Side-chain edits in a minibinder against an L7Ae-family protein

The target is a ribosomal protein L7Ae/L30e/S12e/Gadd45 domain-containing protein from Bacillota.

Target sequence: MIISVKESNRINTLVGFSIKSRQVLIGSDAILNGKNSSAIGVILIDKNLSYNTQKKLNKLETKNCRLWILSNWEDLKVIKKGVKVISILKGNLCDAIIKTFLEEEYAGSKNDK

Starting binder: NFFYEESPYEEKLYRELYRLLQELGRARRRGDRRAARRLKRKIREVADKAKNDPYFREVVEYFLAAQ

Structure prediction before any mutation:
Amino acid sequence: MIISVKESNRINTLVGFSIKSRQVLIGSDAILNGKNSSAIGVILIDKNLSYNTQKKLNKLETKNCRLWILSNWEDLKVIKKGVKVISILKGNLCDAIIKTFLEEEYAGSKNDK
Amino acid sequence: NFFYEESPYEEKLYRELYRLLQELGRARRRGDRRAARRLKRKIREVADKAKNDPYFREVVEYFLAAQ
Repeated sequence: MIISVKESNRINTLVGFSIKSRQVLIGSDAILNGKNSSAIGVILIDKNLSYNTQKKLNKLETKNCRLWILSNWEDLKVIKKGVKVISILKGNLCDAIIKTFLEEEYAGSKNDK
Repeated sequence: NFFYEESPYEEKLYRELYRLLQELGRARRRGDRRAARRLKRKIREVADKAKNDPYFREVVEYFLAAQ
């Protein structure tokens, strides 16, 4: 699913705290190595990540592991330069991130002007 | 402005806070008001140790306001 970060303060706060509390896997190698793949709740991908790497990551998408491609990756200010994929482990932070993205998308479709 | 230069002490505070937030969520789901009050107090104590980190405080306020 392709999405965008809108009013980005909450998303950056939640992702930043996820990083600080070690509730993330950063980079395609860490995510694809499989040791923690069942613990992943959401995968956020820069749309500019290589097609072959995106194809490998798409295989991880399940009913319990969402995969979202961000059209505006640079608005994730808390992510180090050069990083093009991050995953959030299942838990309250992951749930809050998912909820925030879905709320932003719902609000955007309702306020068509 | 970034989260680089964290000491091992700060990293442990963020991990501890995460565990407490998870426990608070579980206490709320089972309706355990006494446990939720104890966890809220402990979360505030841990948050005070992290001082003025804006991401830390904002996340705590977000989860403490949740029902």

All structures and binding effects below were predicted by computation, and none was measured in an experiment.

1. The first mutant was Tyr4Phe/Glu6Met/Gln22Glu. In the binder's opening loop, Tyr4 had no stable contact and Glu6 formed a salt bridge with target Lys20, while Gln22 in helix 1 hydrogen-bonded to the backbone of target Asn92. Predicted affinity rose sharply, making this the current lead. Phe4 settled against target Ile19 and Lys20, and Met6 lay along that lysine, which binder Phe3 left. Glu22 kept the hydrogen bond and nestled against target Gly91 and Asn92. Added nonpolar contact may have outweighed the lost salt bridge, though no edit was tested alone.

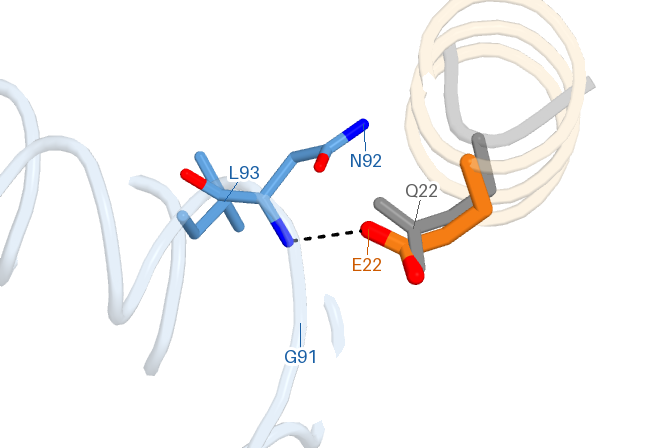
Gln22Glu beside target Gly91, Asn92 and Leu93, with the old side chain gray, the new one orange and target residues blue. In every panel, a dashed line is a polar contact in that particular model; the description keeps to bonds found in a majority of the models.

2. Phe4Trp/Arg15Ser/Phe63Arg altered three contacts: Phe4 with target Ile19 and Lys20, Arg15 with the like-charged target Arg22, and helix 3's Phe63 with target Asn92, Leu93 and Ala96. The mutant underperformed badly in silico and could not be placed reliably on the target. Putting a charge against a largely nonpolar patch was one plausible cause, and enlarging the ring at position 4 another.

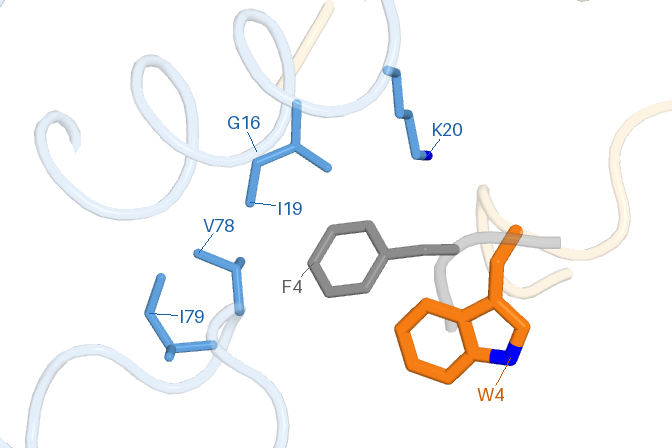
Phe4Trp, overlaid on the earlier design's pose, near target Ile19, Lys20 and Val78.

3. Leu21Ala/Glu22Tyr/Arg29Phe changed the part of helix 1 facing target Asn92. Leu21 made a backbone hydrogen bond with that residue, Glu22 bonded to its main chain, and Arg29 grazed it. These edits were predicted to weaken binding greatly, and no trustworthy binding mode emerged. Shrinking the leucine while adding two rings may have spoiled the local fit.

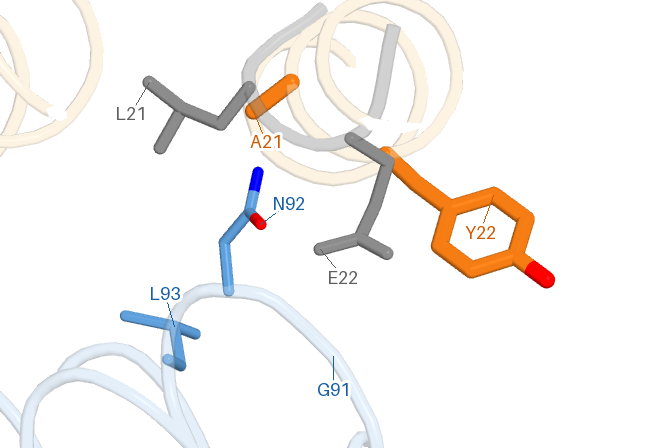
Glu22Tyr and Leu21Ala beside target Gly91, Asn92 and Leu93.

4. In Asn1Gln/Phe4Tyr/Leu21Tyr, the terminal Asn1 had no lasting partner, Phe4 rested on target Ile19 and Lys20, and Leu21 adjoined target Asn92. Predicted affinity fell steeply, leaving the binder's placement uncertain. Tyr4 had made no stable contact in the starting design, so its hydroxyl may have suited this spot poorly; Tyr21 could also have been too bulky.

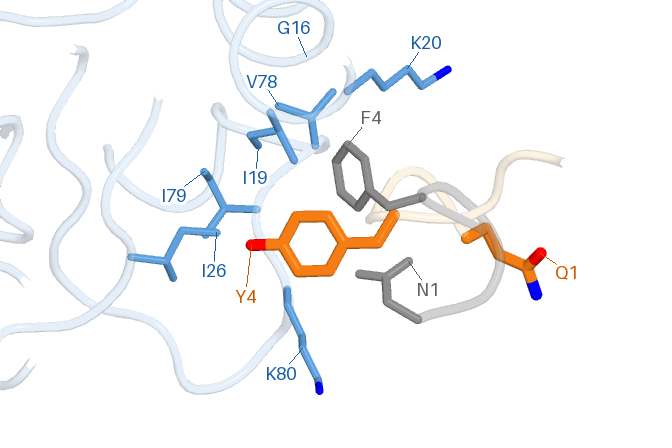
Phe4Tyr and Asn1Gln near target Ile19, Lys20 and Ile26.

5. Glu22Trp/Glu58Asn replaced two hydrogen-bonding glutamates, Glu22 at target Asn92 and helix 3's Glu58 at target Thr13. The pair was expected to hurt considerably, and the complex could not be modelled with confidence. Tryptophan cannot accept a hydrogen bond as glutamate does, and the shorter asparagine might not have reached the threonine.

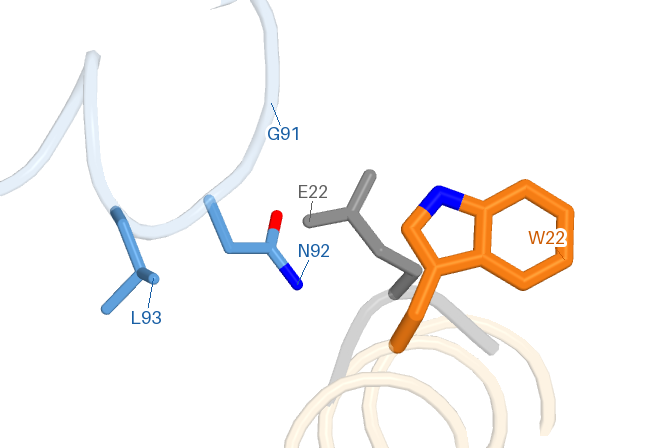
Glu22Trp beside target Gly91, Asn92 and Leu93.

6. Next came Tyr18Arg/Glu58Arg. In helix 1, Tyr18 lay across target Ser21, Gln23 and Leu93 and hydrogen-bonded to Gln23, while Glu58 bonded to target Thr13. In silico, this mutant underperformed the current lead by a wide margin. The arginines stayed near the same sites, but both hydrogen bonds and the Leu93 contact disappeared, and binder Arg15 no longer leaned on target Arg22. Extra positive charge probably also suited this lysine- and arginine-rich surface poorly.

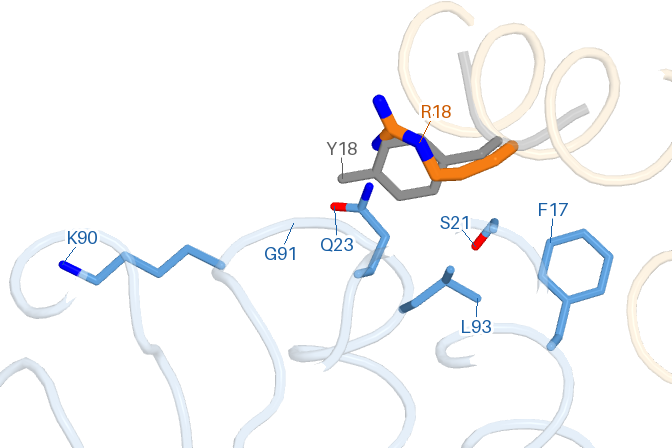
Tyr18Arg among target Ser21, Gln23 and Leu93.

7. Tyr18Thr/Glu22Leu/Glu58Leu replaced the binder's hydrogen-bond partners for target Gln23, Asn92 and Thr13, respectively. A large fall in predicted affinity followed, with no dependable docked structure. Leucine side chains cannot make these bonds, and threonine was probably too short to stand in for tyrosine.

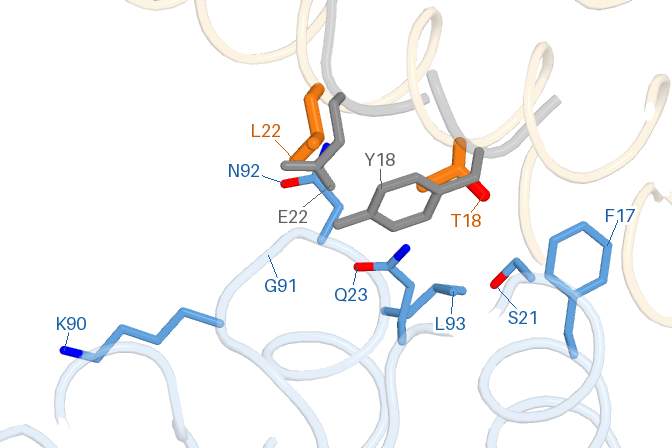
Tyr18Thr and Glu22Leu, superposed on the earlier design's pose, near target Gln23, Asn92 and Leu93.

8. Asn1Glu/Glu22Thr paired an edit at the free terminus with one at the glutamate that fitted against target Gly91 and Asn92. The combination was predicted to weaken binding. Glu1 only brushed target Ile26, and Thr22 kept just a faint contact with target Asn92, without the hydrogen bond. Position 22 seemed to need a longer reach.

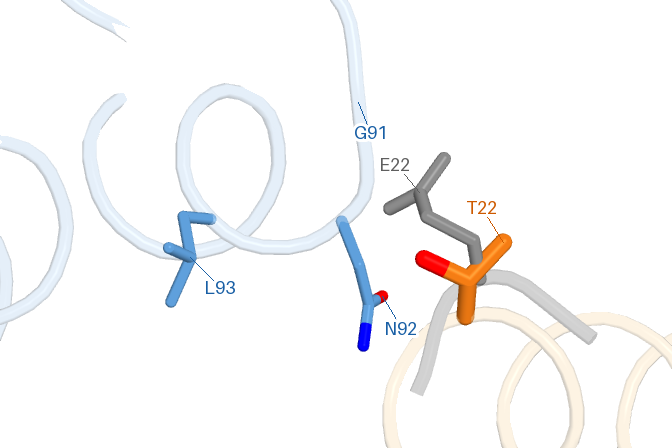
Glu22Thr beside target Gly91, Asn92 and Leu93.

9. Glu11Asp/Tyr14Phe made two conservative changes in helix 1, where Glu11 formed a salt bridge with target Arg22 and Tyr14 sat against target Phe17, Lys20 and Ser21. Predicted affinity fell. Asp11 preserved the bridge and Phe14 kept all three neighbours, so the contacts offered no clear explanation.

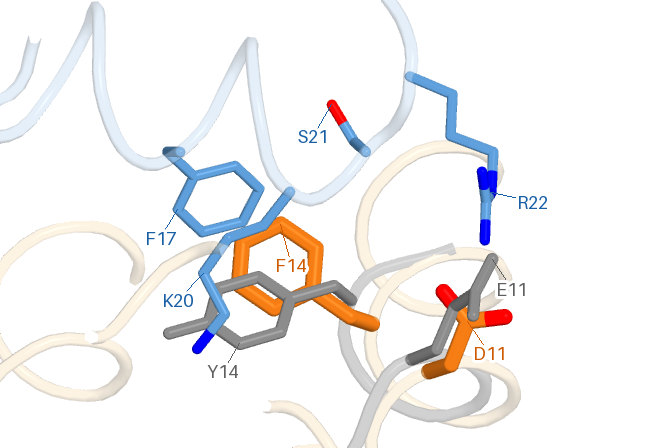
Tyr14Phe and Glu11Asp with target Phe17, Lys20, Ser21 and Arg22.

10. Glu11Asp/Tyr14Trp/Glu58His revisited those two sites and also changed the partner of target Thr13. This mutant underperformed the current lead in silico. Asp11 and His58 maintained their polar bonds, but Trp14 lost target Ser21 and binder Glu22 lost target Gly91. New contacts, from binder Phe2 to target Lys20 and binder Tyr18 to target Phe17, apparently did not compensate. The larger ring may have shifted helix 1.

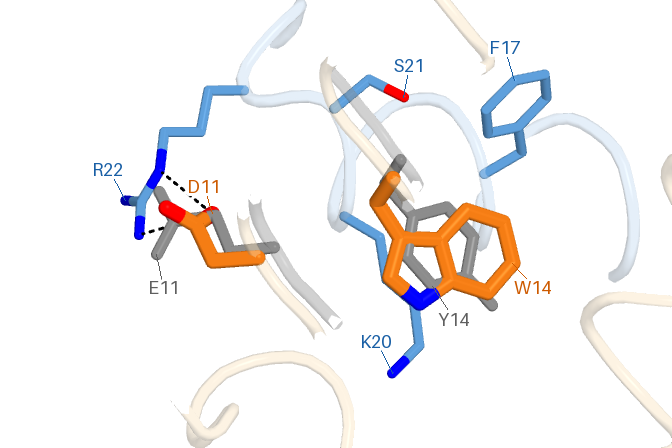
Tyr14Trp and Glu11Asp with target Phe17, Lys20, Ser21 and Arg22.

11. Tyr18Asp/Val59Met exchanged the ring spanning target Ser21, Gln23 and Leu93, along with a helix 3 valine touching target Phe17. The edits were expected to hurt severely, and the binder found no convincing position. Like arginine and threonine, aspartate lacked the flat aromatic surface that position 18 seemed to need, although Met59 might have added crowding.

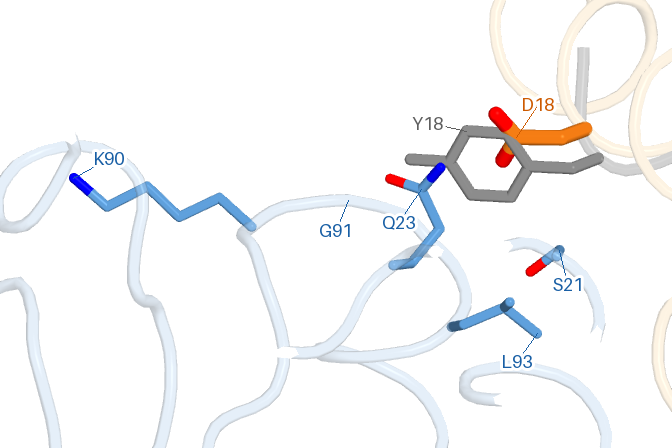
Tyr18Asp, overlaid on the earlier design's pose, near target Ser21, Gln23 and Leu93.

12. Pro54Lys/Phe56Met lay in helix 3, where Pro54 had no regular target contact and Phe56 pressed against target Phe17. Predicted affinity rose, and the mutant became the current lead. Lys54 also stayed off the target and Met56 only skimmed target Phe17, but binder Glu10 gained a salt bridge with target Lys20. The benefit may have been indirect, through a small change in how the helices sat.

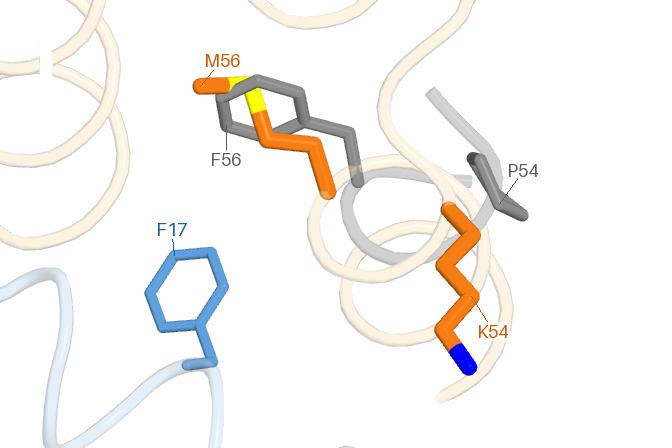
Phe56Met and Pro54Lys with target Phe17.

13. Phe3Met/Glu11Asp/Leu17Gln changed a loop residue grazing target Ile19, the salt-bridge partner of target Arg22, and a helix 1 leucine against target Phe17. The trio was predicted to strengthen binding and was carried forward as the current lead. Each new residue kept its predecessor's contact. Elsewhere, binder Asp53 gained a salt bridge with target Lys20 and Met56 closed in on target Phe17, which may explain the gain. Asp11 had also appeared in two underperforming mutants, so its own effect remained unclear.

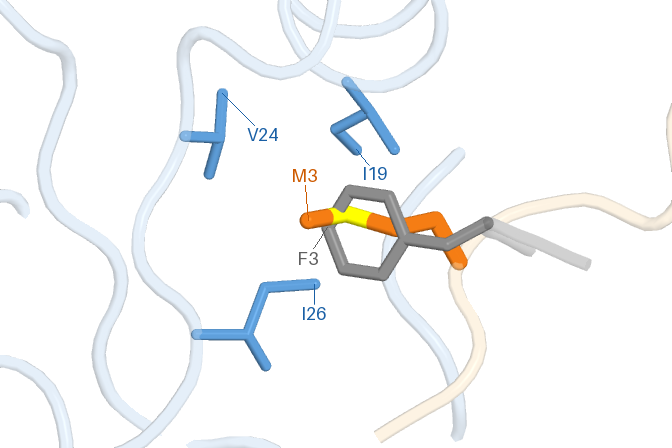
Phe3Met near target Ile19, Val24 and Ile26.

14. In Asp11Ser/Leu21His, the outgoing aspartate paired with target Arg22, and the leucine touched target Phe17 and made a backbone hydrogen bond with target Asn92. Predicted affinity fell a long way. His21 retained both contacts, and binder Tyr18, Tyr62 and Phe63 gained some, but Ser11 could not form the salt bridge. Both bridges to target Lys20 vanished too, as did one hydrogen bond from binder Glu22 to target Asn92. These polar losses probably outweighed the added packing.

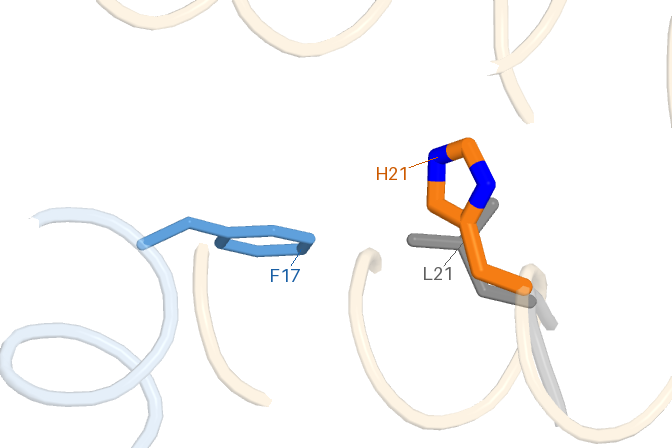
Leu21His beside target Phe17.

15. Phe2Ala/Met3Phe/Glu22Asp altered two loop residues in light contact with target Lys80 and Ile19, respectively, and the glutamate now doubly hydrogen-bonded to target Asn92. The set was expected to hurt. Ala2 still grazed target Lys80 and Phe3 brushed target Val78, while Asp22 lost both bonds and its contact with target Gly91. Binder Tyr14 gained a hydrogen bond to target Lys20 as Tyr55 left that lysine. Aspartate kept the charge but, like threonine, was probably too short.

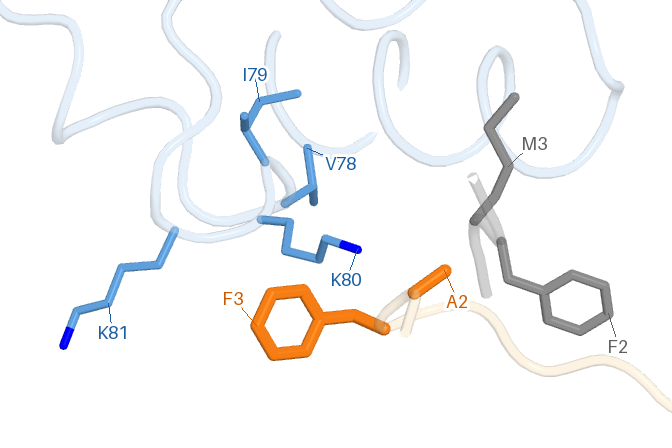
Met3Phe and Phe2Ala near target Val78 and Lys80, with the old binder laid onto the new pose.

16. Arg30Ala/Glu45Ala trimmed residues in helices 1 and 2, neither in sustained contact with the target. Predicted affinity was essentially unchanged, and the current lead was retained. The alanines made no stable contacts either, as expected for positions away from the interface.

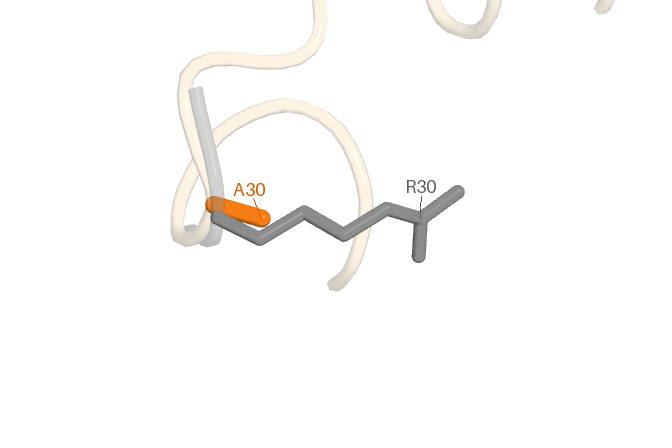
Arg30Ala, with no target residue close enough to be drawn.

The best design overall was mutant 13, carrying Phe3Met/Tyr4Phe/Glu6Met/Glu11Asp/Leu17Gln/Gln22Glu/Pro54Lys/Phe56Met. It had a confidently modelled interface and far outperformed the starting binder in silico.

Final binder: NFMFEMSPYEDKLYREQYRLLEELGRARRRGDRRAARRLKRKIREVADKAKNDKYMREVVEYFLAAQ

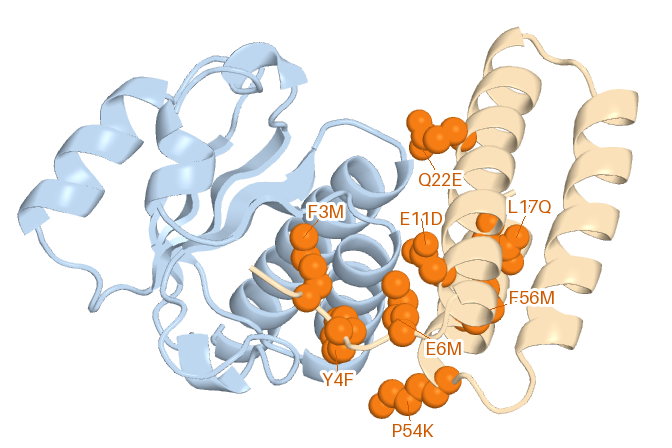
The final complex, with the target pale blue, the binder pale orange and side chains that differ from the start as orange spheres.

Because edits always came in groups, preferences at single positions remain inferences. The predictions favor covering target Phe17 with binder Tyr14, Gln17, Leu21, Met56 and Val59, and placing nonpolar Phe4 and Met6 around target Ile19 and Lys20. They favor an aromatic Tyr18 that reaches target Leu93 while bonding to target Gln23, with binder Tyr62 and Phe63 shielding the patch around target Ala96. They also favor acidic partners for the target's positive charges: binder Asp11 or Glu11 for Arg22, and binder Glu10 and Asp53 for Lys20. Binder position 22 appears to need a long hydrogen-bond acceptor, preferably glutamate, for target Asn92, while Glu58 supplies a partner for target Thr13.

The predictions argue against short or bulky hydrophobic side chains at binder position 22, arginine at 18, 58 or 63, and loss of the acid at 11. They likewise favor leaving Phe4, Tyr14, Tyr18 and Leu21 in place, since every mutant that replaced one of them underperformed in silico.